Researcher: The methionine that begins the target chain lies in the binding site, as does the one that ends it. The target is the bacterial UPF0235 protein UU76_C0008G0013, and the binder is an antibody Fv, numbered sequentially along each chain.

Target: MRVTVFVKLKAKQEKIEKISDTELQVWLREQPVEGKANKELIKLLAKHLKVPQKNIEIISGKTSKHKILEIIM

Starting Fv: VH: QVQLQESGPGLVKPSQTLSLTCTVSGYSNIEYMPWNWIRQHPGKGLEWIGYISALDLTNYNPSLKSRVTISRDTSKNQFSLKLSSVTAADTAVYYCARLGGEENYWGQGTLVTVSS VL: DVVMTQSPLSLPVTLGQPASISCRSSQSLLYSEGRNLLEWFQQRPGQSPRLLIYGASNRLSGVPDRFSGSGSGTDFTLKISRVEAEDVGVYYCYQPLGNHPTFGQGTKLEIK

How are the mutants judged?

Modeller: Each is compared with the current lead, initially the starting Fv. Every structure and effect is computed rather than measured, and rests on how a prediction model rates the interface.

Researcher: What does light-chain S32G do? This CDR-L1 serine hydrogen-bonds to the backbone of target K54, and both packs against target E57 and bonds to it through its own backbone.

Modeller: It is predicted to be neutral, so the lead stands. Glycine only grazes E57, while light-chain Y31 gains a hydrogen bond to the backbone of target I56. The serine's contacts appear dispensable.

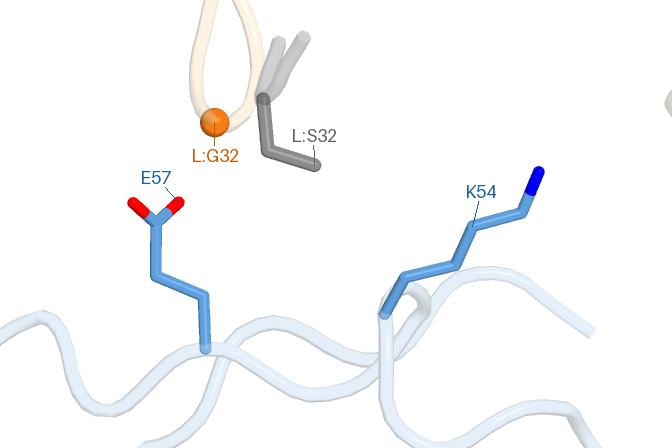
Light-chain S32G near target K54 and E57, with the old side chain in gray, the new in orange and target residues in blue. Here and below, any dashes link polar atoms that lie close in one sampled model; the discussion ignores those that don't recur across predictions.

Researcher: And light-chain S32W, at the same spot beside target K54 and E57?

Modeller: That is a much poorer predicted binder. Tryptophan rests against E57 without the hydrogen bonds, the pose shifts, and neighboring residues lose packing on target K54 and N55. Since glycine is tolerated, bulk is the likely problem.

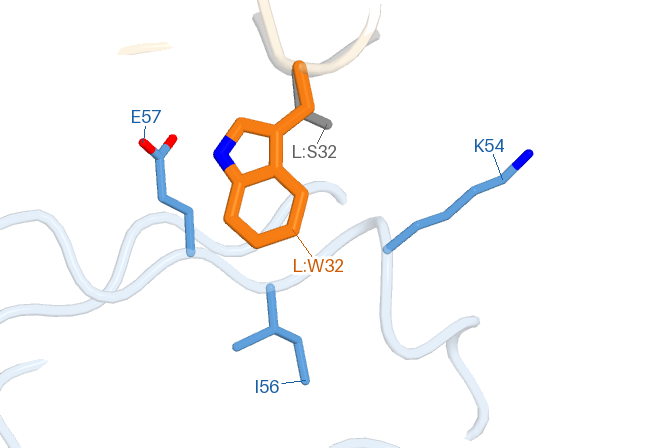
Light-chain S32W with target K54, I56 and E57.

Researcher: What about light-chain Y31I? The tyrosine lies against target N55, E57, E70 and I72, and hydrogen-bonds to the backbones of N55 and E70.

Modeller: It is strongly disfavored by the calculation. Of those partners, isoleucine keeps only I72, and light-chain S32 and R35 lose their bonds to the target K54 backbone. A short, branched side chain probably cannot span this patch.

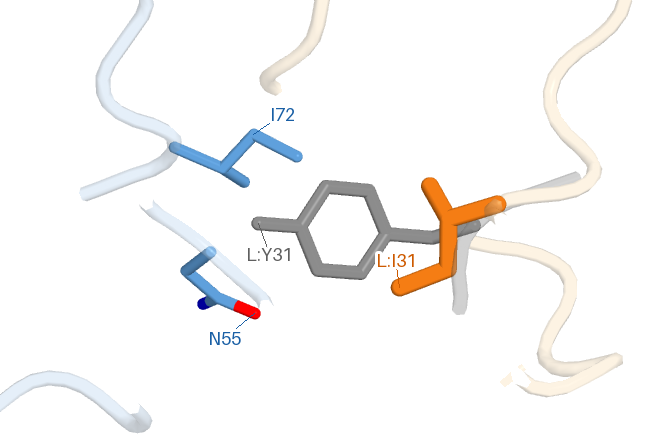
Light-chain Y31I with target N55 and I72, the old binder laid onto the new pose.

Researcher: In CDR-H2, how does heavy-chain D56W+L57D+T58K fare? D56 bonds through its backbone to target K18, L57 nestles against target M1, T22 and L24, and T58 hydrogen-bonds to target D21, including backbone to backbone.

Modeller: It scores far below the current lead, and the model finds no reliable binding arrangement. Putting a charge against methionine and leucine is plausibly costly, though the three edits cannot be separated.

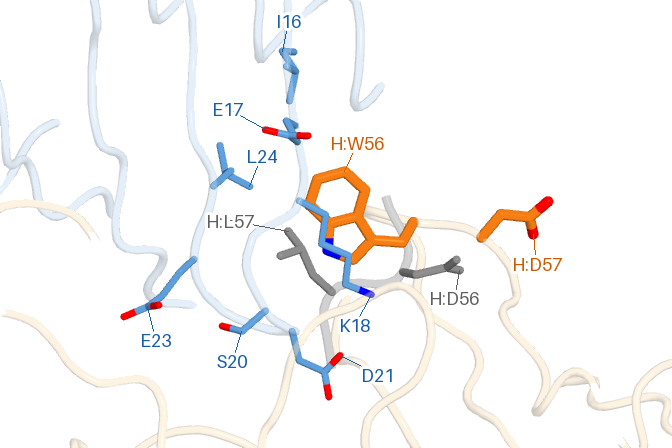
Heavy-chain D56W and L57D near target K18, D21 and L24.

Researcher: Take heavy-chain P34L+S53M with light-chain Y31R. The proline touches target M73, the serine target M1, and the tyrosine the patch around target E70.

Modeller: The combination is predicted to be deleterious. Leucine keeps M73, methionine reaches target M1, L49 and M73, and arginine forms salt bridges with target E57 and E70. However, heavy-chain A54 and L55 both lose L49. The methionine may crowd them out, but no edit is isolated.

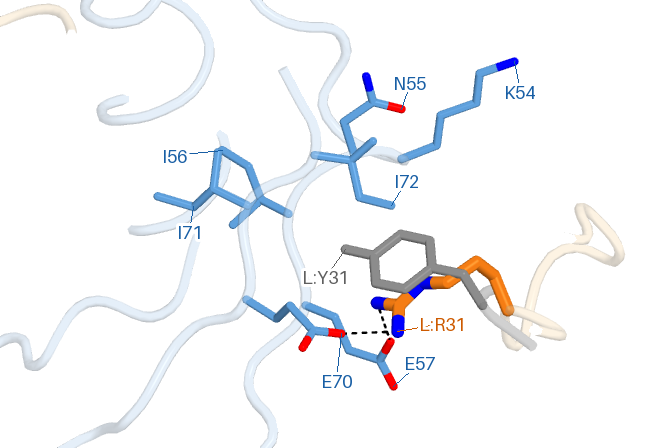
Light-chain Y31R with target N55, E57, E70 and I72.

Researcher: What about heavy-chain S53A alone, where the serine sits against target M1?

Modeller: The calculation favors it, and it becomes the current lead. Alanine contacts target M73 instead. A small nonpolar group probably suits the surroundings of two methionines better than a hydroxyl does.

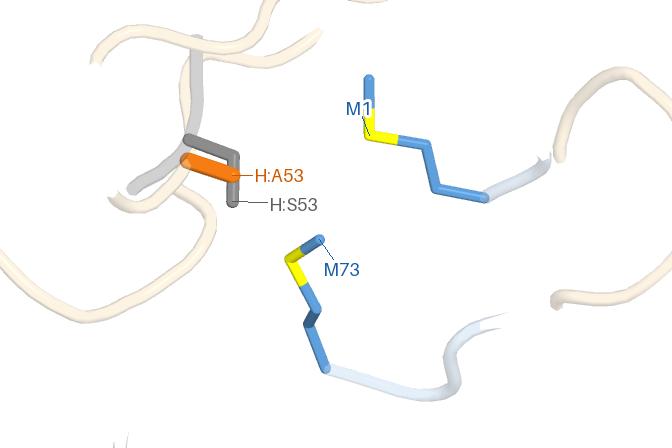
Heavy-chain S53A with target M1 and M73.

Researcher: And heavy-chain Y51R? That tyrosine also leans on target M1.

Modeller: This is a better predicted binder, and the edit is carried forward. Arginine still packs against M1, as does heavy-chain A53 now, and heavy-chain D56 settles against target K18. Heavy-chain T58 trades a hydrogen bond to target D21 for packing. No salt bridge appears, so the flexible side chain may simply let the loop seat better.

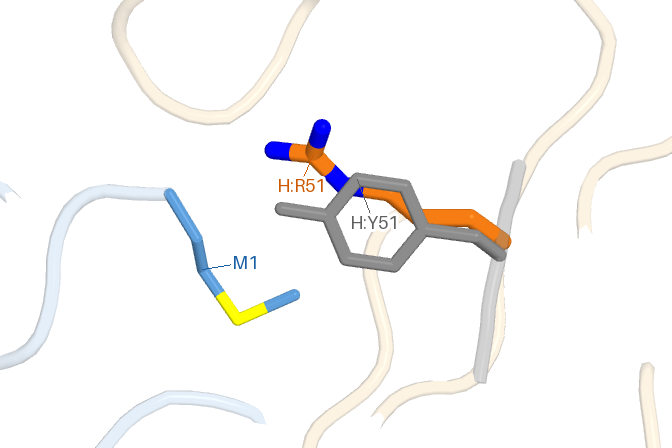
Heavy-chain Y51R with target M1.

Researcher: In CDR-L3, what does light-chain G98Y do? The glycine's backbone hydrogen-bonds to target E70.

Modeller: It is predicted to be harmful. The bond survives and tyrosine packs against target R2, but light-chain N99 loses both its packing and its hydrogen bond with R2. The ring seems to displace a useful neighbor.

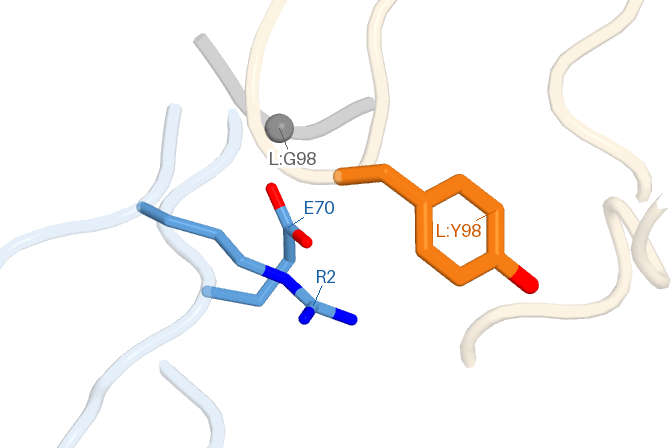
Light-chain G98Y with target R2 and E70.

Researcher: Consider heavy-chain L57M+Y60F with light-chain R35Y. The leucine contacts target M1, T22 and L24, and the tyrosine just brushes target D21. The arginine hydrogen-bonds to target N55 and the K54 backbone, lying against K54 despite their like charges.

Modeller: The mutant scores far below the lead, with no trustworthy pose. Disturbing both chains' footholds at once may be too much, but there are no new contacts to show which edit matters.

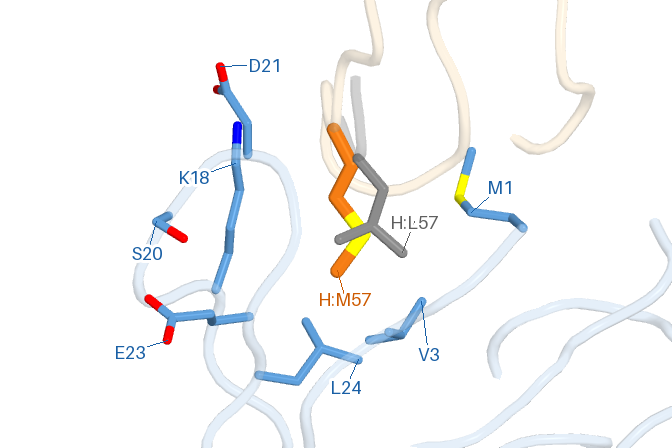
Heavy-chain L57M near target M1, V3 and L24, laid onto the earlier design's pose.

Researcher: How about heavy-chain P34K+A54H with light-chain Y31F? The proline touches target M73 and the alanine target L49. The tyrosine covers its usual patch, now bonding to the backbones of target N55, I56, E57 and E70.

Modeller: That is a far poorer predicted binder. Phenylalanine keeps the packing without the hydrogen bonds, and histidine keeps L49. Lysine hardly reaches M73, which heavy-chain A53 also loses. Larger polar residues may fit this nonpolar area badly, though any of the edits could contribute.

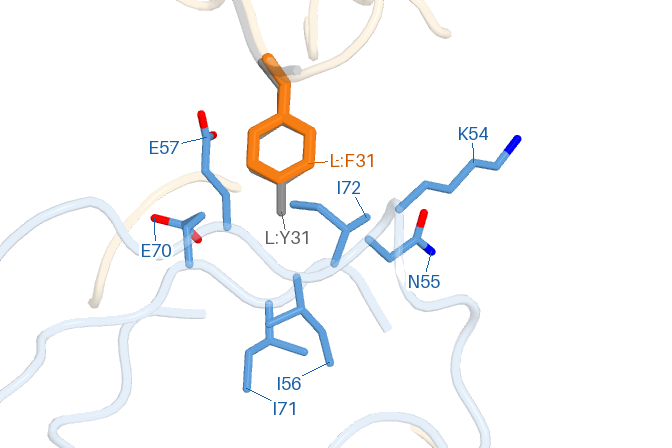
Light-chain Y31F with target N55, E57, E70 and I72.

Researcher: And heavy-chain R51Y with light-chain Y31R+H100R? The arginine lies on target M1, the tyrosine spans target N55 to I72 across its patch, and the histidine has no consistent partner.

Modeller: The calculation disfavors it. Light-chain R31 makes a salt bridge with target E57, while light-chain R100 finds no stable contact. Heavy-chain A53 loses M1 and D56 loses target K18, undoing contacts that came with heavy-chain Y51R, so the reversal is a plausible contributor.

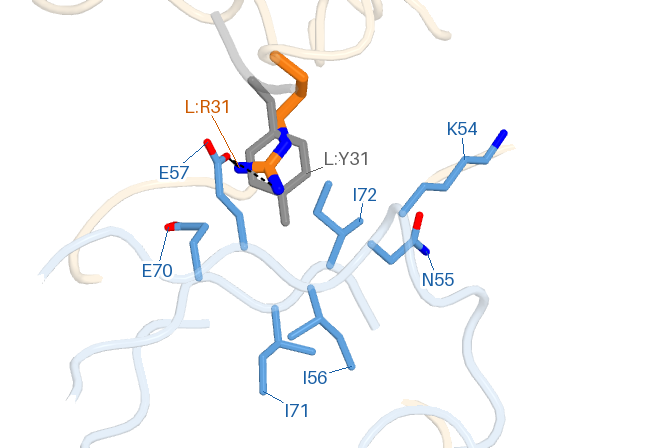
Light-chain Y31R with target E57, E70 and I72.

Researcher: What of heavy-chain L57N+T58R with light-chain S32Q? The leucine sits against target M1, T22 and L24, the threonine pairs backbones with target D21, and the serine bonds to the target K54 backbone.

Modeller: It is predicted to be highly deleterious, and no dependable pose emerges. Arginine might seem a match for D21, but any such benefit could be outweighed by losing the leucine or enlarging the serine.

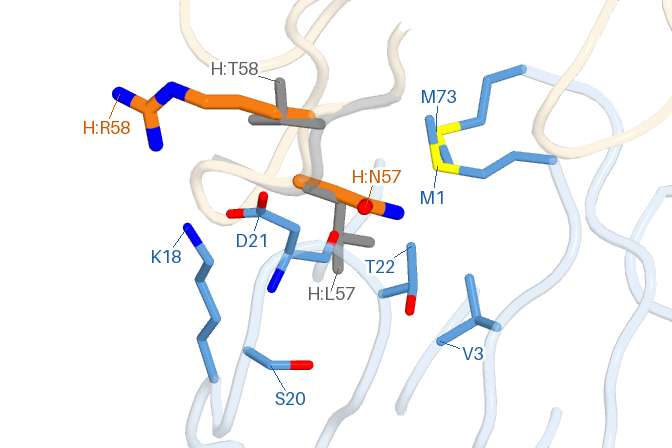
Heavy-chain L57N and T58R near target M1, D21 and T22, laid onto the earlier design's pose.

Researcher: Now heavy-chain L57H with light-chain R35N+G98K. These replace the leucine on target M1, T22 and L24, the arginine bonded to target K54 and N55, and the glycine bonded to target E70.

Modeller: The mutant is strongly disfavored, and the model cannot place the antibody with confidence. The loss of nonpolar packing is one suspect, but three contact points change together.

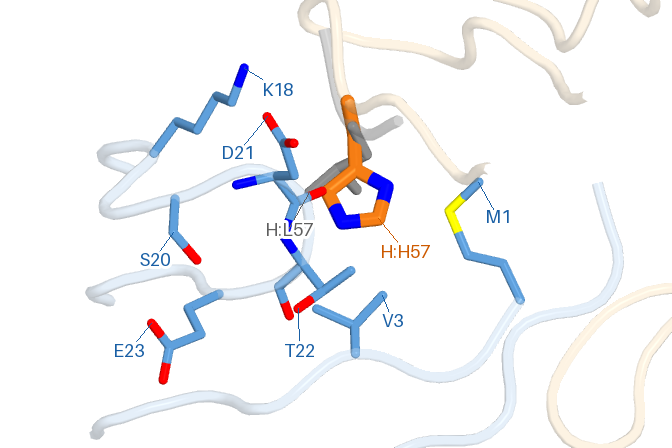
Heavy-chain L57H near target M1, V3 and T22, laid onto the earlier design's pose.

Researcher: What happens with heavy-chain T58I and light-chain Y31F+P96Y? The threonine packs and pairs backbones with target D21, the tyrosine packs and hydrogen-bonds around target N55 and E70, and the proline skims target M1.

Modeller: This scores above the current lead, and all three edits are kept. Isoleucine, branched like threonine, preserves both D21 contacts. Phenylalanine still covers target N55, E57, E70 and I72, and light-chain Y96 lightly touches target M1 and I72. The contacts do not explain the gain, but the hydroxyl of light-chain Y31 is evidently not essential here.

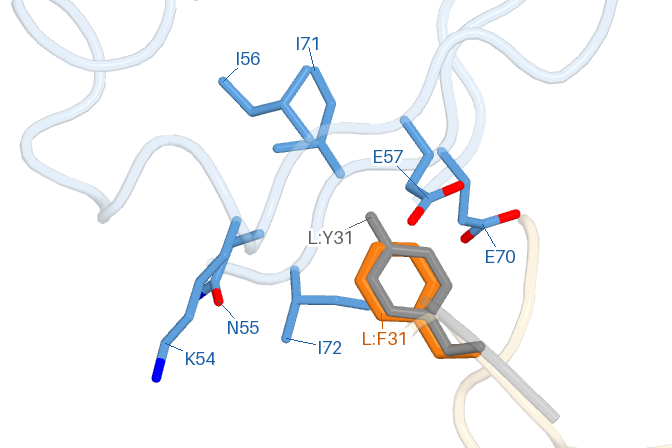
Light-chain Y31F with target N55, E57, E70 and I72.

Researcher: And heavy-chain L55P? That leucine contacts target L24 and L49.

Modeller: It is predicted to be harmful. Proline keeps only L24, although heavy-chain Y32 picks up L49. The proline ring is probably too short to bridge both leucines, and it may also constrain the loop.

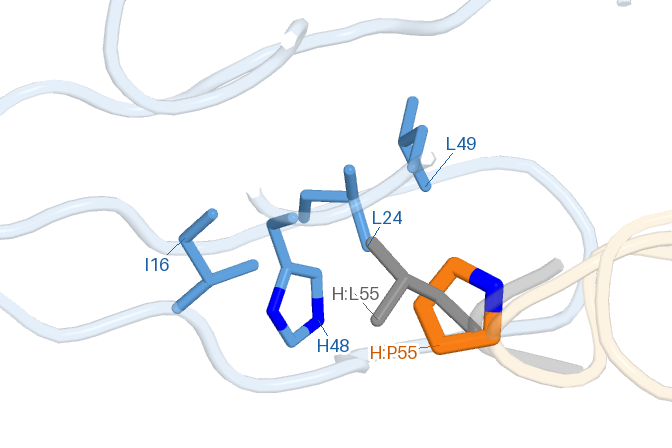
Heavy-chain L55P with target L24 and L49.

Researcher: Take heavy-chain L55M+L57V with light-chain L37F. The first leucine touches target L24 and L49, the second target M1, V3, T22 and L24, and the third target I72.

Modeller: It is a much poorer predicted binder. Methionine swaps L24 for target I16, valine retains only M1, and phenylalanine stays on I72. Heavy-chain R98 also loses its bond to the target M73 backbone. Neither new heavy-chain residue reaches L24, suggesting that shape matters as well as hydrophobicity.

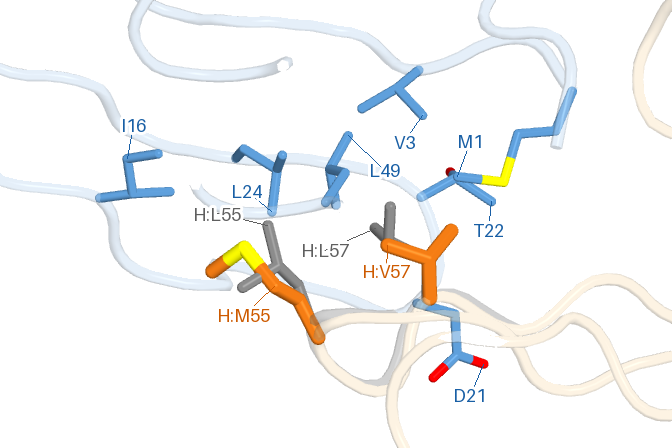
Heavy-chain L55M and L57V with target M1, I16, L24 and L49.

Researcher: How does heavy-chain L55E+Y60W with light-chain L37Q do? The leucines lie against target L24 and L49, and target I72, respectively, while the tyrosine grazes target D21.

Modeller: It scores far below the lead and yields no credible pose. Two nonpolar contacts receive charged or polar side chains, a likely cost, though the tryptophan may share the blame.

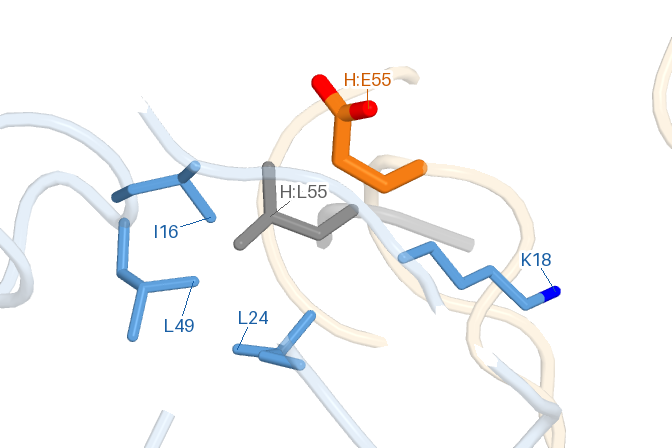
Heavy-chain L55E near target L24 and L49, laid onto the earlier design's pose.

Researcher: What about light-chain F31R alone? The ring rests on target N55, E57, E70 and I72.

Modeller: It is predicted to be neutral and is not kept. Arginine packs against E70 and forms a salt bridge with it, but sits near the like-charged target R2, and light-chain L97 and G98 lose their E70 contacts. Gains and losses seem to cancel, so arginine alone may not explain the earlier poor mutants containing it.

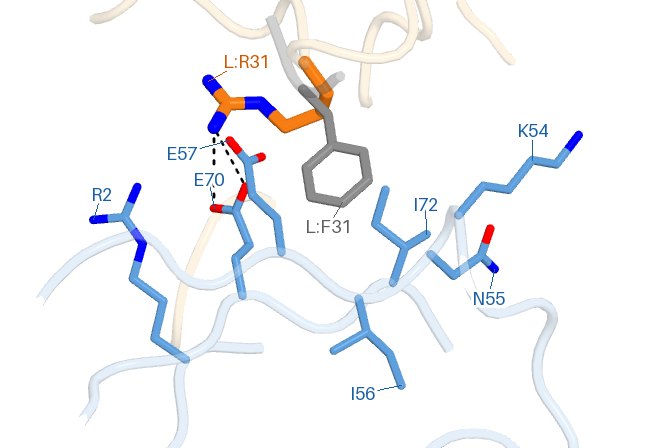
Light-chain F31R with target R2, E57 and E70.

Researcher: Which design is best overall?

Modeller: The one carrying heavy-chain Y51R+S53A+T58I and light-chain Y31F+P96Y. It is a far better predicted binder than the start, with a confidently modelled interface.

Final Fv: VH: QVQLQESGPGLVKPSQTLSLTCTVSGYSNIEYMPWNWIRQHPGKGLEWIGRIAALDLINYNPSLKSRVTISRDTSKNQFSLKLSSVTAADTAVYYCARLGGEENYWGQGTLVTVSS VL: DVVMTQSPLSLPVTLGQPASISCRSSQSLLFSEGRNLLEWFQQRPGQSPRLLIYGASNRLSGVPDRFSGSGSGTDFTLKISRVEAEDVGVYYCYQYLGNHPTFGQGTKLEIK

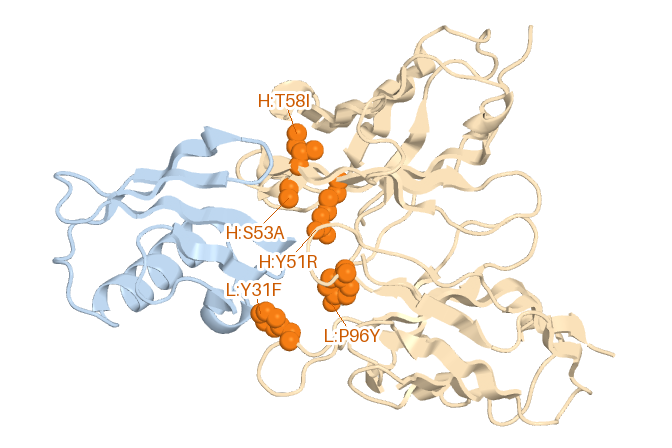
The whole final complex, with the target in pale blue, the binder in pale orange and side chains that differ from the start as orange spheres.

Researcher: So what does this target want from a binder?

Modeller: The predictions favor nonpolar packing from CDR-H2: heavy-chain L55 across target L24 and L49, and heavy-chain L57 against target M1, V3, T22 and L24. Every mutant replacing either leucine scores lower, although L57 only changes alongside other edits. They also favor a small heavy-chain A53 between the target's terminal methionines, heavy-chain R51 on M1, and backbone pairing between heavy-chain position 58 and target D21.

On the light chain, position 31 needs enough reach to meet target E70, through an aromatic ring or an arginine, while position 32 does best small. The calculations favor keeping light-chain G98 beside E70 and N99 against target R2. They argue against shortening light-chain position 31, adding bulk at light-chain positions 32 or 98 and, less certainly, putting polar groups on the target's nonpolar patches.